The surface that the binder covers on this pyridoxamine 5'-phosphate oxidase putative domain-containing protein, from Actinomycetota, is built mostly from β-strands, with smaller contributions from helix and loops. Aliphatic side chains lie there among threonines, glutamates and arginines, so a partner meets both nonpolar and charged ground. The binder is a nanobody of 125 residues, numbered sequentially along its chain rather than by an antibody scheme.

The target sequence is: MAQVIEENGELVIRLSLREKIFALHGNPRAKAVDLIATTESENPWSKEVLRGVRAPGTGIPYLVLLGTMRFKSGKDFTAIYKRGPVRIYEFKAGEFKRWVVSI

The starting nanobody is: EVQLVESGGGVVQPGGSLRLSCAASGFGSNAYWYYWYRQAAGIERELIAYIDDSENTKYVDSVKGRFTISRDNSENTMYLQMNSLRAEDTGLYYCARSIGHSRRRPPRESEISHWGQGTLVTVSS

Computed backbone of the complex, before any changes:
């Protein structure tokens, strides 16, 4: 399961090899100084949480959403498993606007 | 560079009170969770309390009702008010910080991103 850690001023999503393959992405990284908010949601499979379309990555509704979600103004990285809660990390800069990660 | 600096430790009689502070230098954010751990001589460091980004608190049973954790985001400072101190509370008290863990379980130490150097609390007559 993906785990968010902080090392040397960076936030990193540690992905297993299988997760990297299905996400078609290495460990996402962001500067800790760019983190502006975190929130939690009990309903990650909703339009209030998910935005855009998956490209690239792996998705099976209510089971897994692992990879990049793209929309007009940017992209989010998702690592969502089953129906459990997620933590949403919001950034002011970097590769992804948000990370949405099962907890 | 982020540093966590504890203060407020000292020597106190049983039944007394101390207030520990943990000041974060460098980068701060309201998104961080703060933790107090303590370590008695010869024992592994143990979690005693934490406070999340919404100021919800959690305590281990041995300190519940006696210790109160709080935070002041405008000062990047966390506090531990310790009342009704006992000899068993003697130890080195560490503050710690992370971007959070699950509210449904105790944190793993691997989830802690920064540790303070510790402040000594001695409860003796």
């Amino acid at each position: 399961m993906a785990q968010v850690i902080e090392e040397n001023g960076e936030l990193v999503i540690r992905l297993s090899l299988r997760e990297k393959i299905f996400a078609l992405h290495g460990n996402p990284r962001a500067k800790a100084v760019d983190l502006i908010a975190t929130t939690e949601s009990e309903n990650p499979w909703s339009k209030e949480v998910l935005r855009g379309v998956r490209a690239p990555g792996t998705g099976i509704p209510y089971l897994v959403l692992l990879g990049t979600m793209r929309f007009k103004s940017g992209k989010d990285f998702t690592a969502i498993y089953k129906r459990g809660p997620v933590r949403i990390y919001e950034f002011k800069a970097g590769e992804f606007k948000r990370w949405v990660v099962s907890i | 560079e982020v540093q966590l600096v504890e203060s407020g430790g000292g020597v106190v009689q049983p039944g007394g009170s101390l207030r520990l502070s943990c000041a974060a230098s460098g980068f701060g954010s309201n998104a961080y969770w703060y933790y107090w751990y303590r370590q008695a001589a010869g024992i592994e460091r143990e979690l005693i309390a934490y406070i999340d980004d919404s100021e919800n608190t959690k305590y281990v049973d041995s300190v519940k009702g006696r210790f109160t954790i709080s935070r002041d985001n405008s000062e990047n400072t966390m506090y531990l008010q310790m009342n009704s101190l006992r000899a068993e509370d003697t130890g080195l008290y560490y503050c710690a910080r992370s971007i959070g863990h699950s509210r449904r379980r105790p944190p793993r130490e691997s989830e802690i991103s920064h540790w303070g150097q510790g402040t000594l609390v001695t409860v003796s007559s």

All structures and effects on binding described here are computed, and none has been measured.

In the starting complex, the binder's CDR1 lays Phe27 against target Ala32 and Val33, Ala31 against target Leu35, and Trp33 against target Arg87, while its Tyr32 hydrogen-bonds to target Glu6. From CDR2, Asp53 hydrogen-bonds to target Thr38. CDR3 sets Ile99 among target Val4, Leu11 and Tyr89, and its Arg103 and Arg104 form salt bridges with target Glu40 and Glu42, respectively. Each variant is made from, and compared with, the baseline, meaning the best design so far. Mutations always refer to the binder.

Glu55→Gly/His101→Phe lowers predicted affinity. In the baseline, Glu55 of CDR2 has no lasting contact with the target, while His101 of CDR3 makes a backbone hydrogen bond to target Arg87. The variant cannot be placed reliably on the target, so neither mutation can be singled out, and the starting design is retained.

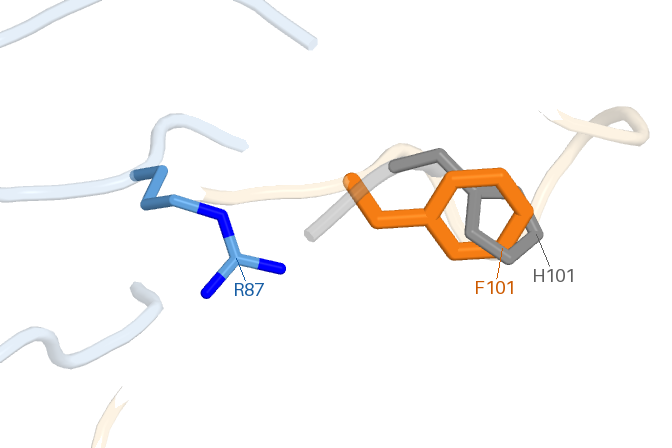
His101→Phe near target Arg87, with the variant laid onto the earlier pose, the old side chain in gray, the new one in orange and the target residue in blue. Dashes in these pictures mark polar contacts in a single prediction; the text follows the consensus of the predictions, so the two can differ.

Predicted affinity is also lower for Ser29→Asp/Arg103→Tyr. Ser29 of CDR1 only grazes target Leu35, whereas binder Arg103 pairs with target Glu40, albeit near the like charge of target Arg87. Tyrosine cannot form that salt bridge, which may contribute, but the variant's binding mode is too uncertain to show it.

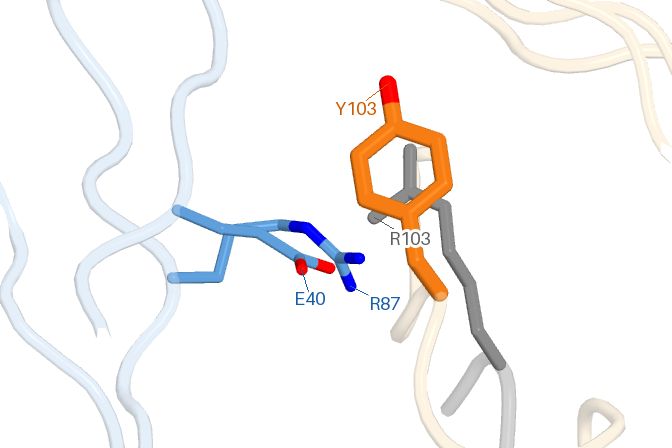
Arg103→Tyr beside target Glu40 and Arg87.

With Asp53→Phe, predicted affinity is much higher. The aspartate's hydrogen bond to target Thr38 gives way to a ring lying along target Thr38, Thr39 and Glu40. Elsewhere, binder Ala31 gains a backbone hydrogen bond to target Thr38 and binder Tyr32 reaches target Leu35, although the salt bridge from binder Arg104 to target Glu42 is lost. Even polar residues offer carbon surface, and the ring probably profits from covering it, as well as from removing a negative charge near target Glu40. This variant becomes the baseline.

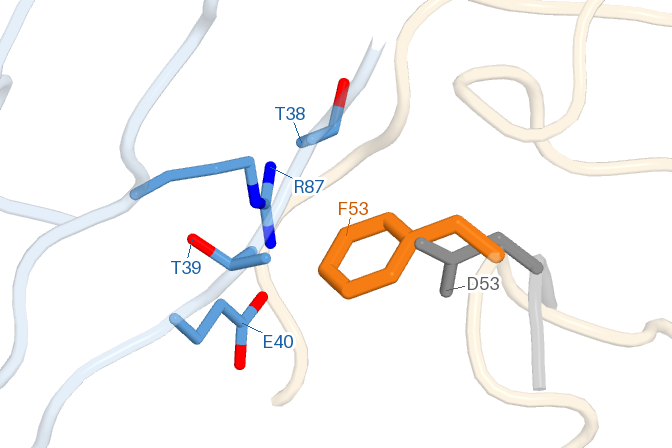
Asp53→Phe with target Thr38, Thr39, Glu40 and Arg87.

Arg108→Leu leaves predicted affinity essentially unchanged. This CDR3 arginine has no persistent partner, and the leucine merely brushes target Gln3. Binder Trp33 gains contact with target Arg87, while the newly acquired contacts of binder Ala31 and Tyr32 disappear. These changes may offset one another, and the baseline stands.

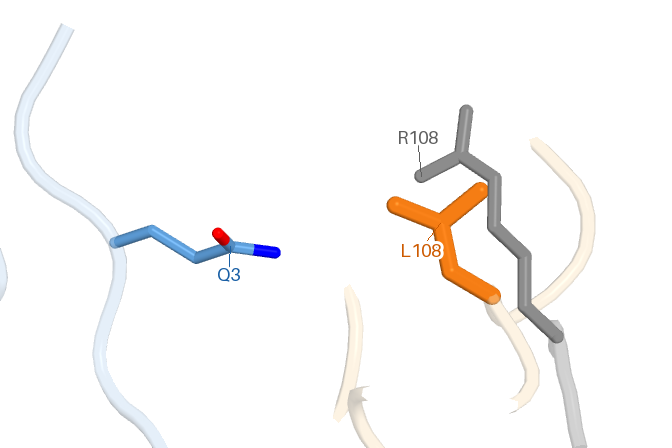
Arg108→Leu near target Gln3.

The conservative mutation Ile99→Leu gives lower predicted affinity. Isoleucine touches target Val4, Leu11 and Tyr89, but leucine keeps only Leu11, and binder Tyr32 parts from target Leu35. Because the two side chains match in size and are similarly hydrophobic, the result suggests that this patch is sensitive to shape, with isoleucine's branch close to the backbone fitting better.

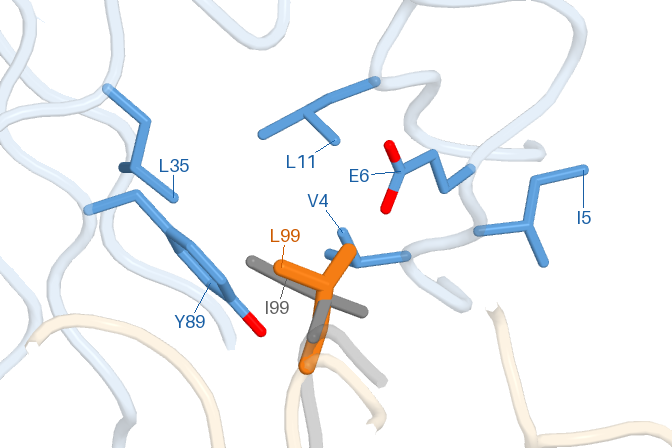
Ile99→Leu among target residues including Val4, Leu11 and Tyr89.

For Phe53→His/Ser113→Gln, predicted affinity is much lower. The baseline has Phe53 on the target's Thr38 to Glu40 strand and Ser113, in CDR3, hydrogen-bonded to target Glu6. A smaller, more polar ring may cover the strand less well, and glutamine may be too long for the serine's place. No dependable complex emerges to distinguish these possibilities.

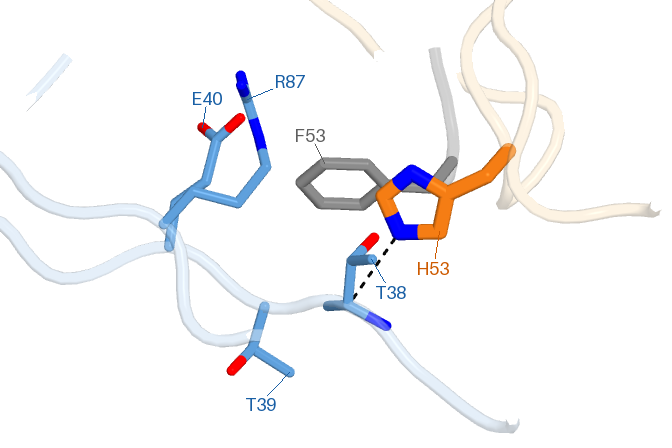
Phe53→His with target Thr38, Thr39, Glu40 and Arg87.

Ala31→Leu/Arg103→Phe has lower predicted affinity than the baseline. Leu31 adds target Ile36 to the alanine's contacts with target Leu35 and Ala37, but lacks the backbone hydrogen bond to target Thr38. Phe103 gives up the salt bridge to target Glu40 and finds no replacement, and binder Tyr32 loses target Leu35. The added nonpolar contact and the relief of repulsion from target Arg87 apparently fail to repay these losses.

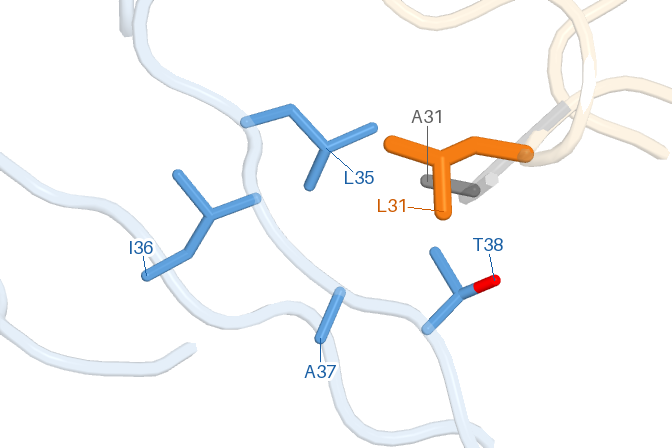
Ala31→Leu beside target Leu35, Ile36, Ala37 and Thr38.

The combination Ala31→Leu/Arg104→Val lowers predicted affinity sharply. Leu31 makes the same trade as before, while binder position 104 exchanges faint contacts with target Pro85 and Ile103 for one with target Glu42. The nanobody also shifts: its Ile99 reaches target Leu35, its Tyr32 leaves that residue, and its Phe53 loses target Thr39. Both variants containing Leu31 fare poorly, which hints that bulk is unwelcome here, though neither isolates the mutation.

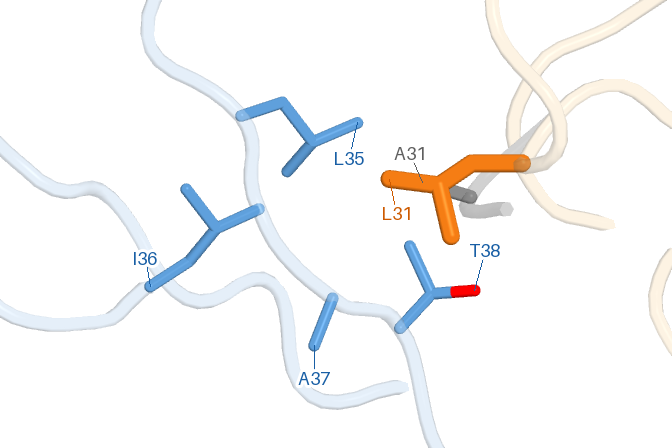
Ala31→Leu, from the variant that also carries Arg104→Val, with target Leu35 through Thr38.

Predicted affinity falls far below the baseline with Tyr32→Val/Glu111→Asp. Binder Tyr32 spans target Glu6 and Leu35, whereas Glu111 of CDR3 only skims target Gln3. Both mutations shorten a side chain, and the tyrosine has more contact to lose, but the variant has no well-defined placement from which to apportion the effect.

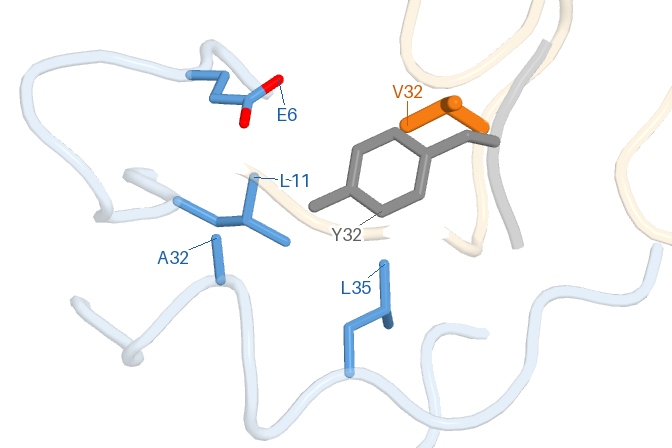
Tyr32→Val with target Glu6, Leu11, Ala32 and Leu35.

Ile99→Pro likewise makes predicted affinity much lower, and the modelled complex becomes unreliable. Proline probably cannot reproduce the isoleucine's reach to target Val4, Leu11 and Tyr89, and it also constrains the CDR3 backbone and removes an amide hydrogen. Together with the leucine result, this suggests that nonpolar character alone is insufficient at position 99.

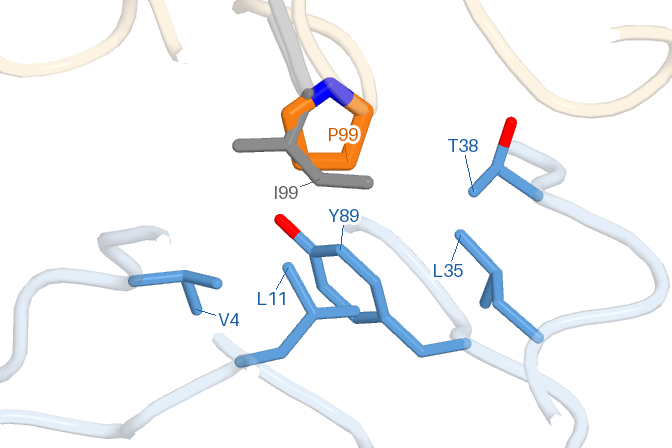
Ile99→Pro with target Val4, Leu11, Leu35, Thr38 and Tyr89.

After Arg104→Asn, predicted affinity stays about the same. The arginine has only glancing contact with target Pro85 and Ile103 in this baseline, and asparagine makes no stable contact at all. Little appears to depend on the arginine here, and the mutation is not carried forward.

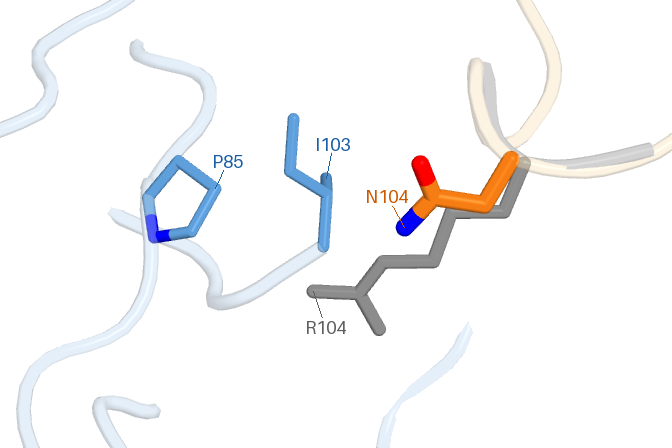
Arg104→Asn near target Pro85 and Ile103.

Tyr32→Gly brings much lower predicted affinity. Removing the ring removes its contacts with target Glu6 and Leu35, and the nanobody settles differently. Binder Ser29 and Ser102 now meet target Ala32 and Ile103, respectively, and binder Arg97 forms a salt bridge with target Glu6. In exchange, binder Phe27 loses target Val33, and binder Ala31 and Phe53 lose their hold on target Thr38. The tyrosine thus seems to keep neighbouring contacts in register, a role the new interactions do not replace.

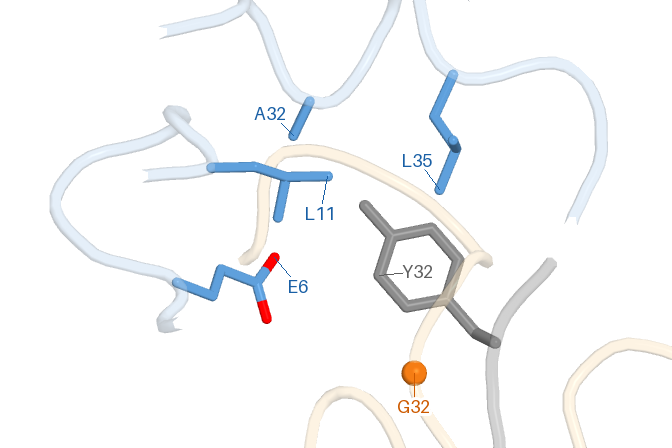
Tyr32→Gly with target Glu6, Leu11, Ala32 and Leu35.

Arg108→Leu/Ser110→Glu yields higher predicted affinity. Neither original CDR3 residue engages the target steadily. Leu108 again just brushes target Gln3, but Glu110 forms a salt bridge with target Arg14. Binder Glu111 gains a hydrogen bond to target Gln3 and binder Ile99 reaches target Ile5, while the changes at binder Ala31, Tyr32 and Trp33 repeat those seen with Leu108 alone. Since that single mutation is neutral, the gain probably comes from Glu110, which has the length and charge to engage the arginine. Both mutations join Phe53 in the baseline.

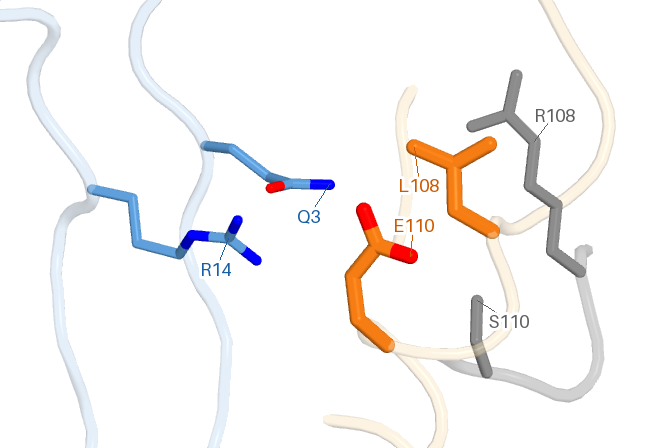
Arg108→Leu/Ser110→Glu with target Gln3 and Arg14.

Against this baseline, Ser102→Phe/Ser113→Arg has much lower predicted affinity. In CDR3, Ser102 lightly touches target Ile103 and Ser113 rests against target Glu6. An arginine might seem a natural partner for that glutamate, yet no convincing bound arrangement results. Crowding by either large side chain is plausible but unconfirmed.

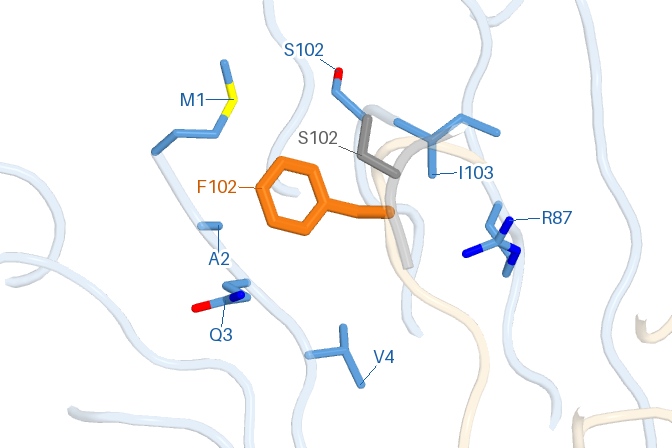
Binder Ser102→Phe with target residues including Met1 through Val4, Arg87 and Ile103.

Predicted affinity is far lower with Arg104→Trp/Glu111→His as well. Position 104 stays peripheral, the tryptophan only grazing target Pro85. His111 loses the glutamate's hydrogen bond and close contact with target Gln3. The binder also loses the Glu110 salt bridge to target Arg14, the Ile99 contact with target Ile5 and the Trp33 contact with target Arg87. Glu111 may help to position this stretch of CDR3, although a disturbance from the tryptophan cannot be excluded.

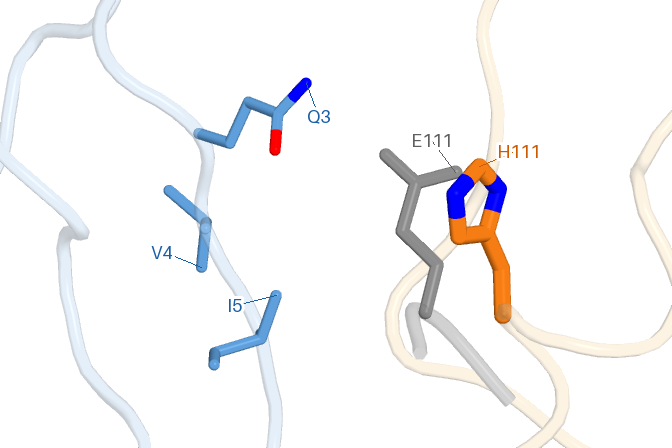
Glu111→His beside target Gln3, Val4 and Ile5.

Glu111→Val/Ser113→Asp greatly lowers predicted affinity. A valine side chain cannot hydrogen-bond to target Gln3 as Glu111 does, and Asp113 would put a negative charge where the serine meets target Glu6. Either could be costly, but both explanations rest on the baseline structure, because the variant's position on the target is unresolved.

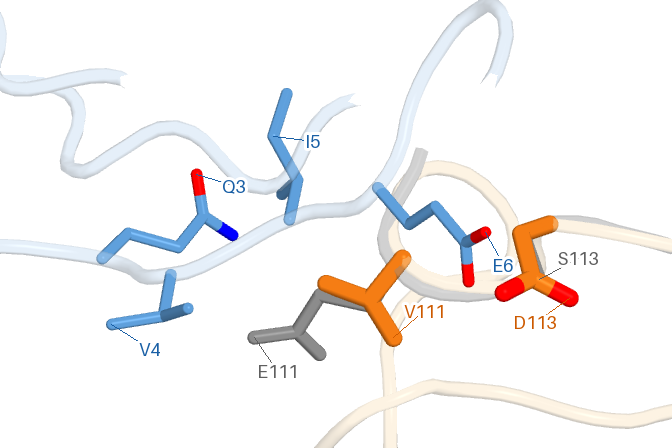
Glu111→Val/Ser113→Asp laid onto the earlier pose, with target Gln3, Val4, Ile5 and Glu6.

With Ala31→Ser/Ser98→Gly, predicted affinity is higher. Ser31 preserves the alanine's contact with target Leu35 and adds a hydrogen bond to target Thr38, consistent with a small polar residue suiting this spot. Position 98 in CDR3 makes no sustained contact before or after, though glycine could alter the loop beside binder Ile99. The hydrogen bond is the visible gain, but the two contributions are not separated, and both mutations are kept.

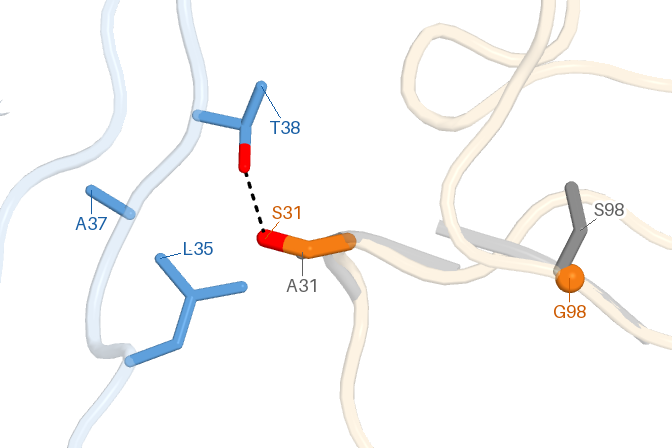
Ala31→Ser/Ser98→Gly with target Leu35, Ala37 and Thr38.

The best design overall therefore carries Ala31→Ser/Asp53→Phe/Ser98→Gly/Arg108→Leu/Ser110→Glu. Its interface is modelled with confidence, and its predicted affinity is much higher than that of the starting nanobody.

Its sequence is: EVQLVESGGGVVQPGGSLRLSCAASGFGSNSYWYYWYRQAAGIERELIAYIDFSENTKYVDSVKGRFTISRDNSENTMYLQMNSLRAEDTGLYYCARGIGHSRRRPPLEEEISHWGQGTLVTVSS

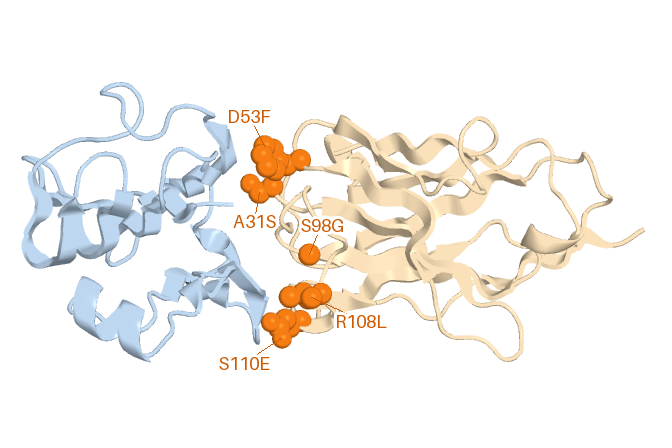
The whole final complex, with the target in pale blue, the binder in pale orange and the side chains that differ from the start as orange spheres.

Against this target, the predictions favor a binder with well-fitted aromatic and aliphatic anchors: phenylalanine at 53, covering target Thr38 to Glu40 and reaching target Arg87; tyrosine at 32, against target Glu6; and isoleucine at 99, on target Val4, Ile5 and Leu11. Binder Phe27 and Trp33 add further aromatic contacts, though neither is tested by mutation. Around these anchors, the favored side chains are polar and matched to their neighbours, on evidence that comes largely from paired mutations. They are glutamates at 110 and 111 facing target Arg14 and Gln3, small serines at 31 and 113 hydrogen-bonding to target Thr38 and Glu6, and arginine at 103 paired with target Glu40. Binder positions 104 and 108 each tolerate the one substitution tried alone.

The predictions argue against removing the ring at 32, reshaping the side chain at 99 or returning to aspartate at 53. More tentatively, they disfavor bulk at 31, larger or charged residues at 113, and the loss of Arg103 or Glu111. New contacts that come at the expense of the anchors should be treated with caution, since both variants in which the nanobody is seen to shift have much lower predicted affinity.